# Tuning a nanobody against a Holophaga monooxygenase

An aspartate stands out at this site, a negative charge in a loop surrounded by mostly nonpolar surface. It belongs to the target, an antibiotic biosynthesis monooxygenase from Holophaga, and the sequence used may be a single domain of that protein. All structures and binding changes here were computed, and none was measured at the bench.

Target: MIAIVANLHARPGEAPGLEAALRTMVRESCQEPGTLAYGFCREGDAFVVTEYYADESACKAHSEGPALKAFFGKAAPLLADAPVIFQAPLVDGFGFGAPKAH

Starting nanobody (VHH): QVQLVESGGGLVQAGGSLRLSCAASGSTISKYVMGWYRQAPGKERELVAAIITFIDFPYYADSVKGRFTISRDNAKNTVYLQMNSLKPEDTAVYYCAAGDGARIKYYWGQGTQVTVSS

Folding the sequences together gives this model.
Amino acid sequence: MIAIVANLHARPGEAPGLEAALRTMVRESCQEPGTLAYGFCREGDAFVVTEYYADESACKAHSEGPALKAFFGKAAPLLADAPVIFQAPLVDGFGFGAPKAH
Amino acid sequence: QVQLVESGGGLVQAGGSLRLSCAASGSTISKYVMGWYRQAPGKERELVAAIITFIDFPYYADSVKGRFTISRDNAKNTVYLQMNSLKPEDTAVYYCAAGDGARIKYYWGQGTQVTVSS
Repeated sequence: MIAIVANLHARPGEAPGLEAALRTMVRESCQEPGTLAYGFCREGDAFVVTEYYADESACKAHSEGPALKAFFGKAAPLLADAPVIFQAPLVDGFGFGAPKAH
Repeated sequence: QVQLVESGGGLVQAGGSLRLSCAASGSTISKYVMGWYRQAPGKERELVAAIITFIDFPYYADSVKGRFTISRDNAKNTVYLQMNSLKPEDTAVYYCAAGDGARIKYYWGQGTQVTVSS
């Protein structure tokens, strides 16, 4: 299982557009079989995305998928900074086998 | 703990080209989102281009899209910015940056000056 934490920062005034793009990412990621969980938080212009994948293959499929590509095409002009991303194998946890809801 | 050194800046006429290099040491660039930023006098620093090196995904600010290309060479632990069709408004100090997600921290180079004359 792979975990990702991504930190995104919107330019002033651009946070609503970034939120809309991330809401689309949540819906699209829900359709991906190997994506176990995908969500985000917002505080002002700061966004934190949390992601969990079944294995490296599922993580790669998401990373190379059309939804992420479309997201960056829309989001890139909205970002104040390059994303800051932590990706690692999950050491311990629970709750990832729950049925998806959308 | 990554150290970044930019090079390749200089004076160039409008319509010209430059290639910036960012040599990294102390850590591999594959651990980071690598970016190029610029700051003109009296202006806020702005993101120009970035590459998510571990998935090889580049993206660009609208103002440089189609003119600038970010790339990397993992063997040389180096990130490049190819700048074509340069305009006077591209004049700035260009900085290389590495975003460390484990430490929630950016590492910065000292910058390289790019001056585009009319």

Numbering runs sequentially along each chain and follows no antibody scheme. The aspartate is target D81, which the binder's framework initially met with Y37, R45 and L47. Just beyond it, binder V33 in CDR1 lay against target P83 and I85. CDR2 reached the target's helices around F72 and A76, while CDR3 met the strand at V84 and F86.

## Design 1: V33->I

In the V33->I variant, the binder's predicted hold on the target was weaker. Valine had rested on target P83 and I85, but isoleucine gave no reliable pose. An extra carbon may be too much for that spot.

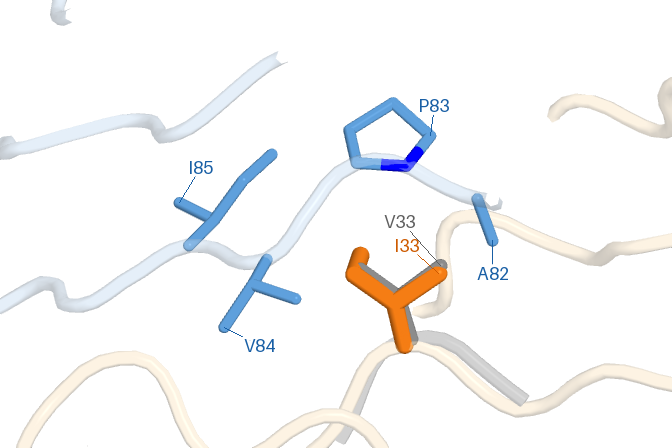
V33->I near target P83 and I85, with the old side chain in gray, the new one in orange and target residues in blue. These views use one predicted model apiece and draw its polar contacts as dashes; only those that persist from model to model count as bonds in the text.

## Design 2: I104->Y

The binder with I104->Y was a weaker predicted hit than the current lead, still the starting sequence. This CDR3 isoleucine had only grazed target N7. The tyrosine variant could not be placed with confidence, so the contacts offered no explanation.

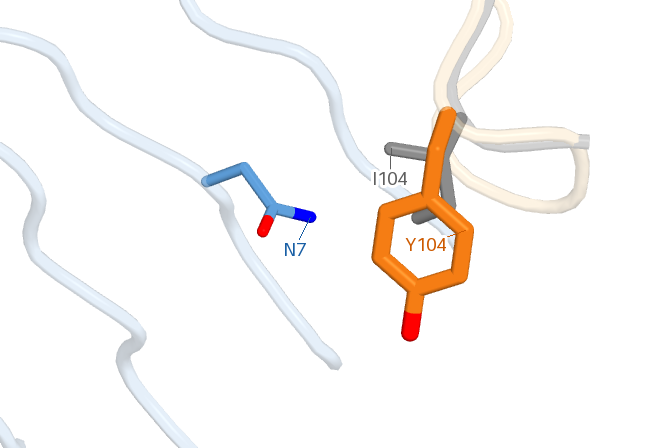
I104->Y beside target N7, with the variant laid onto the earlier pose.

## Design 3: Y59->H

In silico, Y59->H lowered affinity for the target. The CDR2 tyrosine had covered target A76, L79 and P83, and histidine left the pose uncertain. A more polar ring may be a poor match for these nonpolar neighbours.

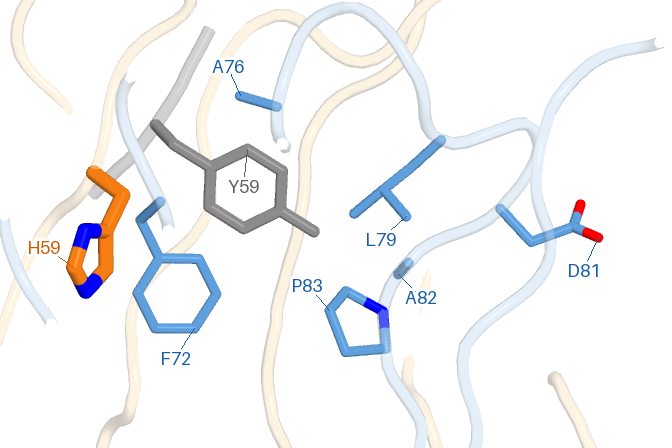
Y59->H near target A76, L79 and P83.

## Design 4: G101->F

Relative to the current lead, G101->F weakened the modelled association. The CDR3 glycine had skimmed target V84, I85 and F86, and no dependable pose emerged with phenylalanine. Possibly the loop ran too close to the strand to fit a ring.

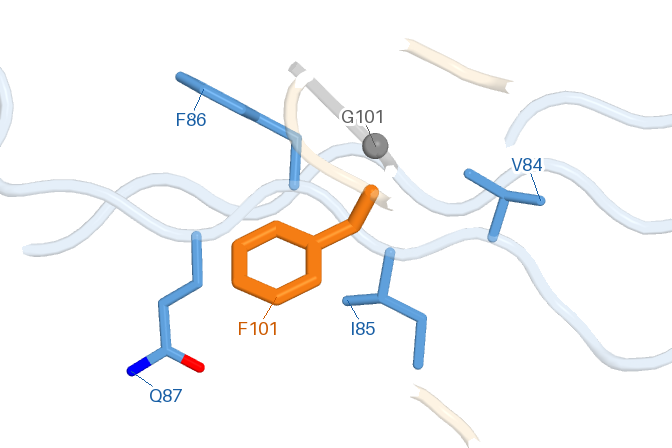
G101->F along target V84, I85 and F86.

## Design 5: I104->D

With I104->D, predicted binding was diminished. The light touch of isoleucine on target N7 gave way to an uncertain pose. An added negative charge might be unwelcome here, but there were no trustworthy contacts to check that against.

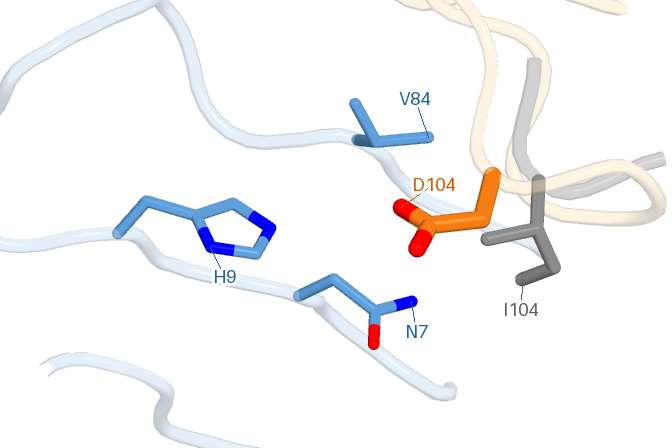
I104->D near target N7, H9 and V84.

## Design 6: Y106->R

In the presence of Y106->R, computed binding appeared enhanced. The CDR3 tyrosine had leaned on target V84 and hydrogen-bonded to the backbone of A82. Arginine kept that bond and traded the V84 contact for a salt bridge with D81, while binder Y37 gained a hydrogen bond to D81.

A long, positive side chain can reach both a carboxylate and the backbone next to it, which probably explains the gain. This design became the current lead.

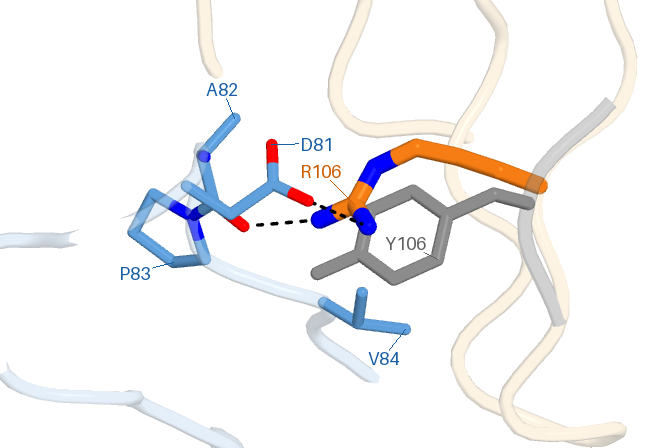
Y106->R beside target D81, A82 and V84.

## Design 7: F57->Y

With F57->Y, the binder's modelled hold was essentially unchanged. Either ring at this CDR2 position sat against target F72, and the added hydroxyl found no partner. The current lead kept phenylalanine.

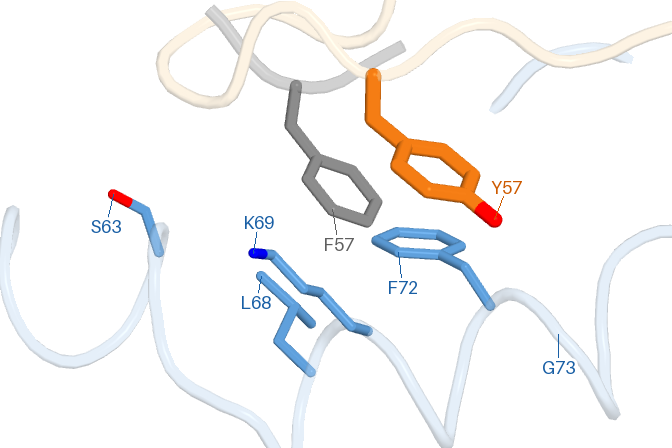
F57->Y near target L68, K69 and F72.

## Design 8: A50->M

The binder with A50->M was a stronger predicted hit than the current lead. Alanine at this CDR2 position had hardly reached target A82, whereas methionine settled against both A82 and P83. Its flexible, nonpolar chain likely filled space that had been empty. The swap was carried forward.

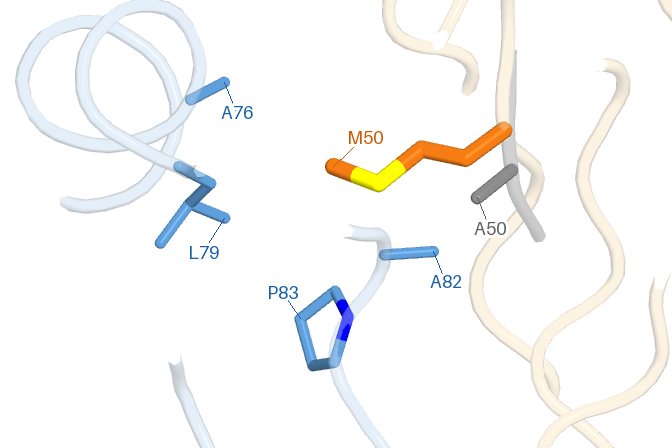
A50->M near target L79, A82 and P83.

## Design 9: G99->S

In silico, G99->S lowered affinity sharply. The CDR3 glycine had just brushed target V84, and serine made fuller contact with it, so the contacts did not account for the drop. Losing glycine's flexibility may have strained this version of the loop. The swap was not kept.

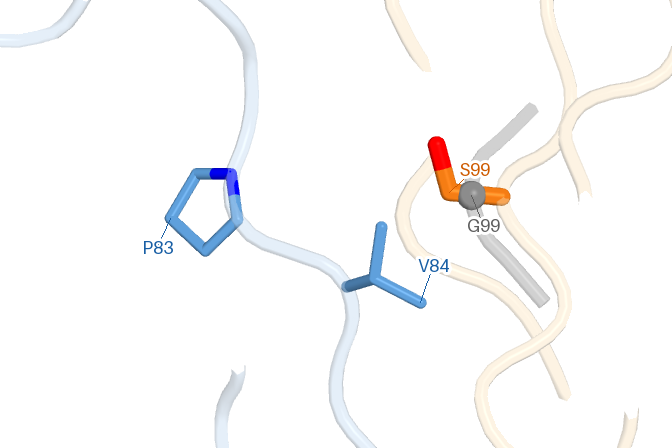
G99->S beside target P83 and V84.

## Design 10: V33->I

Relative to the current lead, now carrying R106 and M50, V33->I weakened the predicted association. Isoleucine touched target P83 and I85 just as valine had, but binder I55 lost contact with target L68 and F72. The larger residue may have nudged CDR2 off the helix, consistent with the tight fit suspected in design 1.

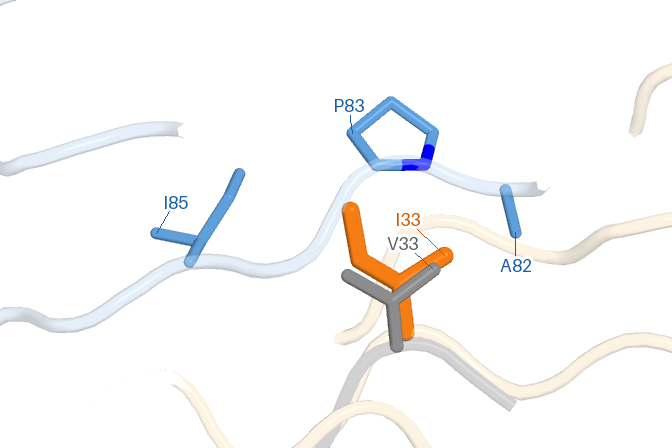
V33->I against target A82, P83 and I85.

## Design 11: Y59->G

With Y59->G, modelled binding was enhanced. Tyrosine had been lying on target A76 and P77, while glycine only grazed A76. However, framework residue L47 of the binder now reached target L79 and A80.

Removing the ring may have let the framework settle closer, something the histidine of design 3, still a ring, would not have allowed. This became the current lead.

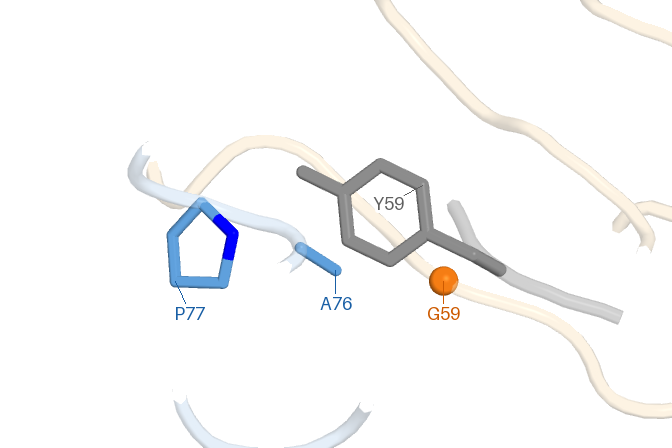
Y59->G near target A76 and P77.

## Design 12: I104->Y

In the presence of I104->Y, predicted binding appeared unaffected. Isoleucine had no consistent target contact in the current lead, and tyrosine reached N7 without apparent benefit. The penalty seen in design 2 thus seemed to depend on the surrounding sequence. Isoleucine stayed.

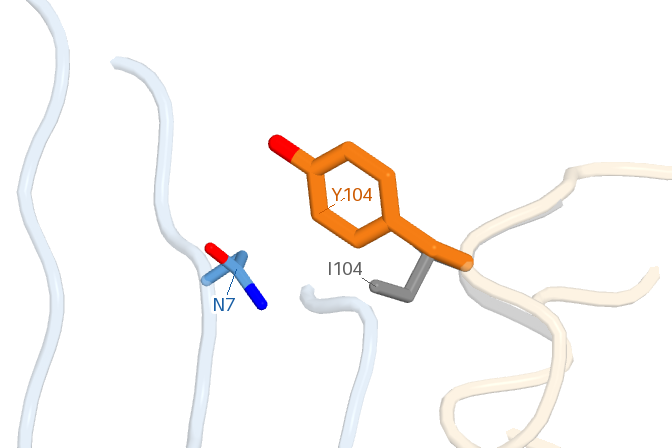
I104->Y beside target N7.

## Design 13: F54->I/F57->Q/G59->V/R106->F

In the F54->I/F57->Q/G59->V/R106->F variant, the binder's predicted hold was far weaker. In CDR2, I54 kept the contact with target I85, added L68 and made a backbone hydrogen bond to S63. Q57 gave up the ring's contacts with target K69 and F72, while V59 met F72 and A76.

F106 still touched target D81 but lacked arginine's salt bridge and its bond to the A82 backbone. Binder Y37 shifted its hydrogen bond from the D81 side chain to the backbone, binder L47 left target L79 and A80, and binder E44 paired with target R11. Losing the charge at 106 and the ring at 57 were plausible costs, though neither was isolated. None of this was carried forward.

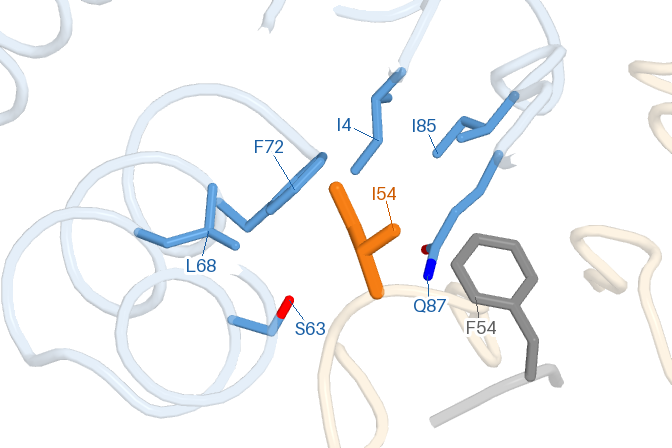
F54->I near target S63, L68 and I85, with the old binder laid onto the new pose.

## Design 14: T53->I/F54->I/F57->Y/G99->S

The binder with T53->I/F54->I/F57->Y/G99->S was a stronger predicted hit than the current lead. Position 53 in CDR2 had no stable target contact before or after, and I54 gave up the contact with target I85. Y57 retained target K69 and F72, added L68 and hydrogen-bonded to the S63 backbone. S99 rested on target V84. Elsewhere, binder L47 lost target A82 and binder I55 lost S63.

Tested singly on earlier leads, F57->Y had been neutral and G99->S very costly, so the gain belonged to the combination in this background. Perhaps a reshaped CDR2 brought the tyrosine hydroxyl within reach of the helix. All four swaps entered the current lead.

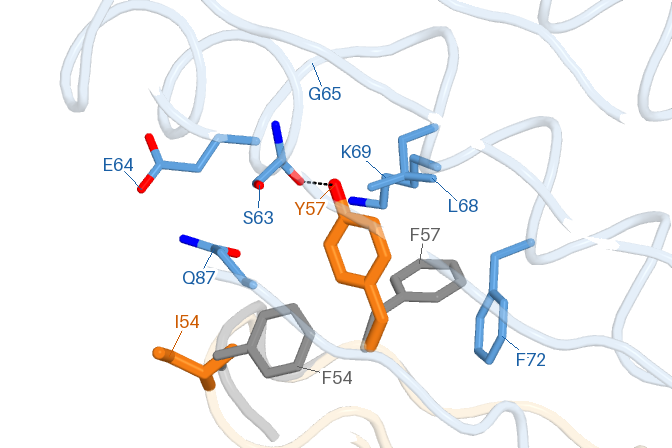
F57->Y and F54->I near target S63, L68, K69 and F72.

## Design 15: I104->N

In silico, I104->N left affinity about the same. Isoleucine had grazed target V84, and asparagine brushed both N7 and V84. Such marginal contacts probably contributed little either way, and the current lead stood.

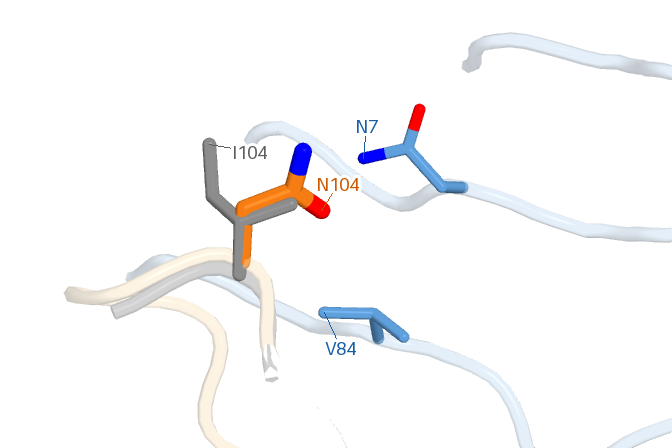
I104->N near target N7 and V84.

## Design 16: I52->V/S99->D/I104->V/R106->F

Relative to the current lead, I52->V/S99->D/I104->V/R106->F greatly weakened the computed association. The shorter V52 in CDR2 held target F72 but lost I85. D99 came away from target V84, and V104 met F86 as binder A102 left it. F106 lay on target A82 and V84, without the D81 salt bridge or the backbone bond. Binder Y57 also lost target S63 and L68.

As in design 13, removing the arginine coincided with a large drop, but an acid beside nonpolar V84 could also have contributed. The swaps were discarded.

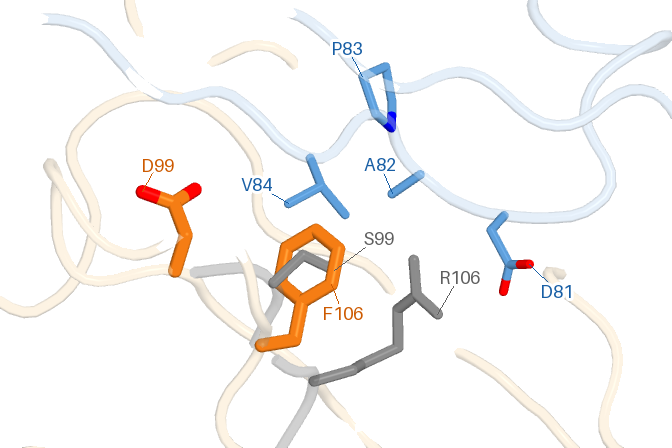
R106->F and S99->D near target D81, A82 and V84.

## Design 17: S99->I

With S99->I, predicted binding was greatly diminished. Isoleucine kept serine's contact with target V84 and added A82. Binder L47 and I55 regained target A82 and S63, respectively, but binder V33 lost A82 and the L47 backbone lost a hydrogen bond to target R11. The branched side chain may have wedged the partners out of register in a space where even serine had not always been tolerated.

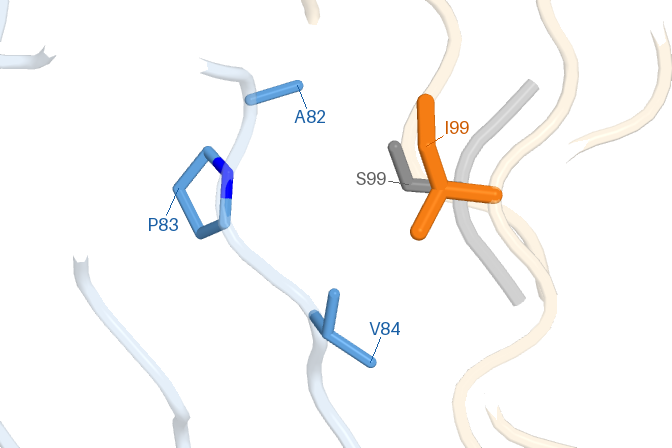
S99->I against target A82, P83 and V84.

## The best design

Design 14 was the overall best, with a confidently modelled interface and far better predicted binding than the start. It carried A50->M/T53->I/F54->I/F57->Y/Y59->G/G99->S/Y106->R.

Final sequence: QVQLVESGGGLVQAGGSLRLSCAASGSTISKYVMGWYRQAPGKERELVAMIIIIIDYPGYADSVKGRFTISRDNAKNTVYLQMNSLKPEDTAVYYCAASDGARIKRYWGQGTQVTVSS

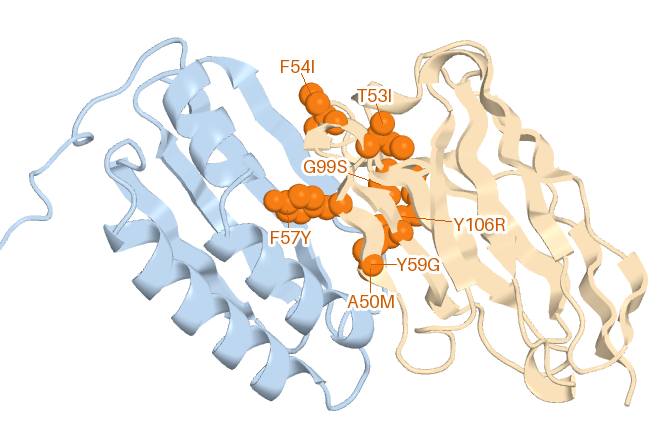
The whole final complex, with the target in pale blue, the binder in pale orange and side chains that differ from the start as orange spheres.

## What this target wants

The predictions favor polar partners around target D81. Binder R106 supplied the positive charge, Y37 supplied a hydroxyl, and both also bonded to the target's A82 backbone. Binder L47 lay along target L79 to D81, with its backbone bonded to R11.

Next door, they favor well-fitted nonpolar side chains: binder M50 across target F72, A76, L79 and A82, binder I52 on F72 and I85, and binder V33 on A82, P83 and I85. An aromatic at binder position 57 suited the helix, with tyrosine able to reach the target's S63 backbone in the final setting.

Small residues were preferred where the chains ran close: glycine at binder positions 59 and 101, with A102 against target F86. Position 99 took glycine or, only alongside other swaps, serine. Position 104 offered no gain.

The predictions argue against extra bulk at binder positions 33, 99 and 101, histidine at 59 and aspartate at 104. They also caution against giving up R106, although that was tested only in combinations.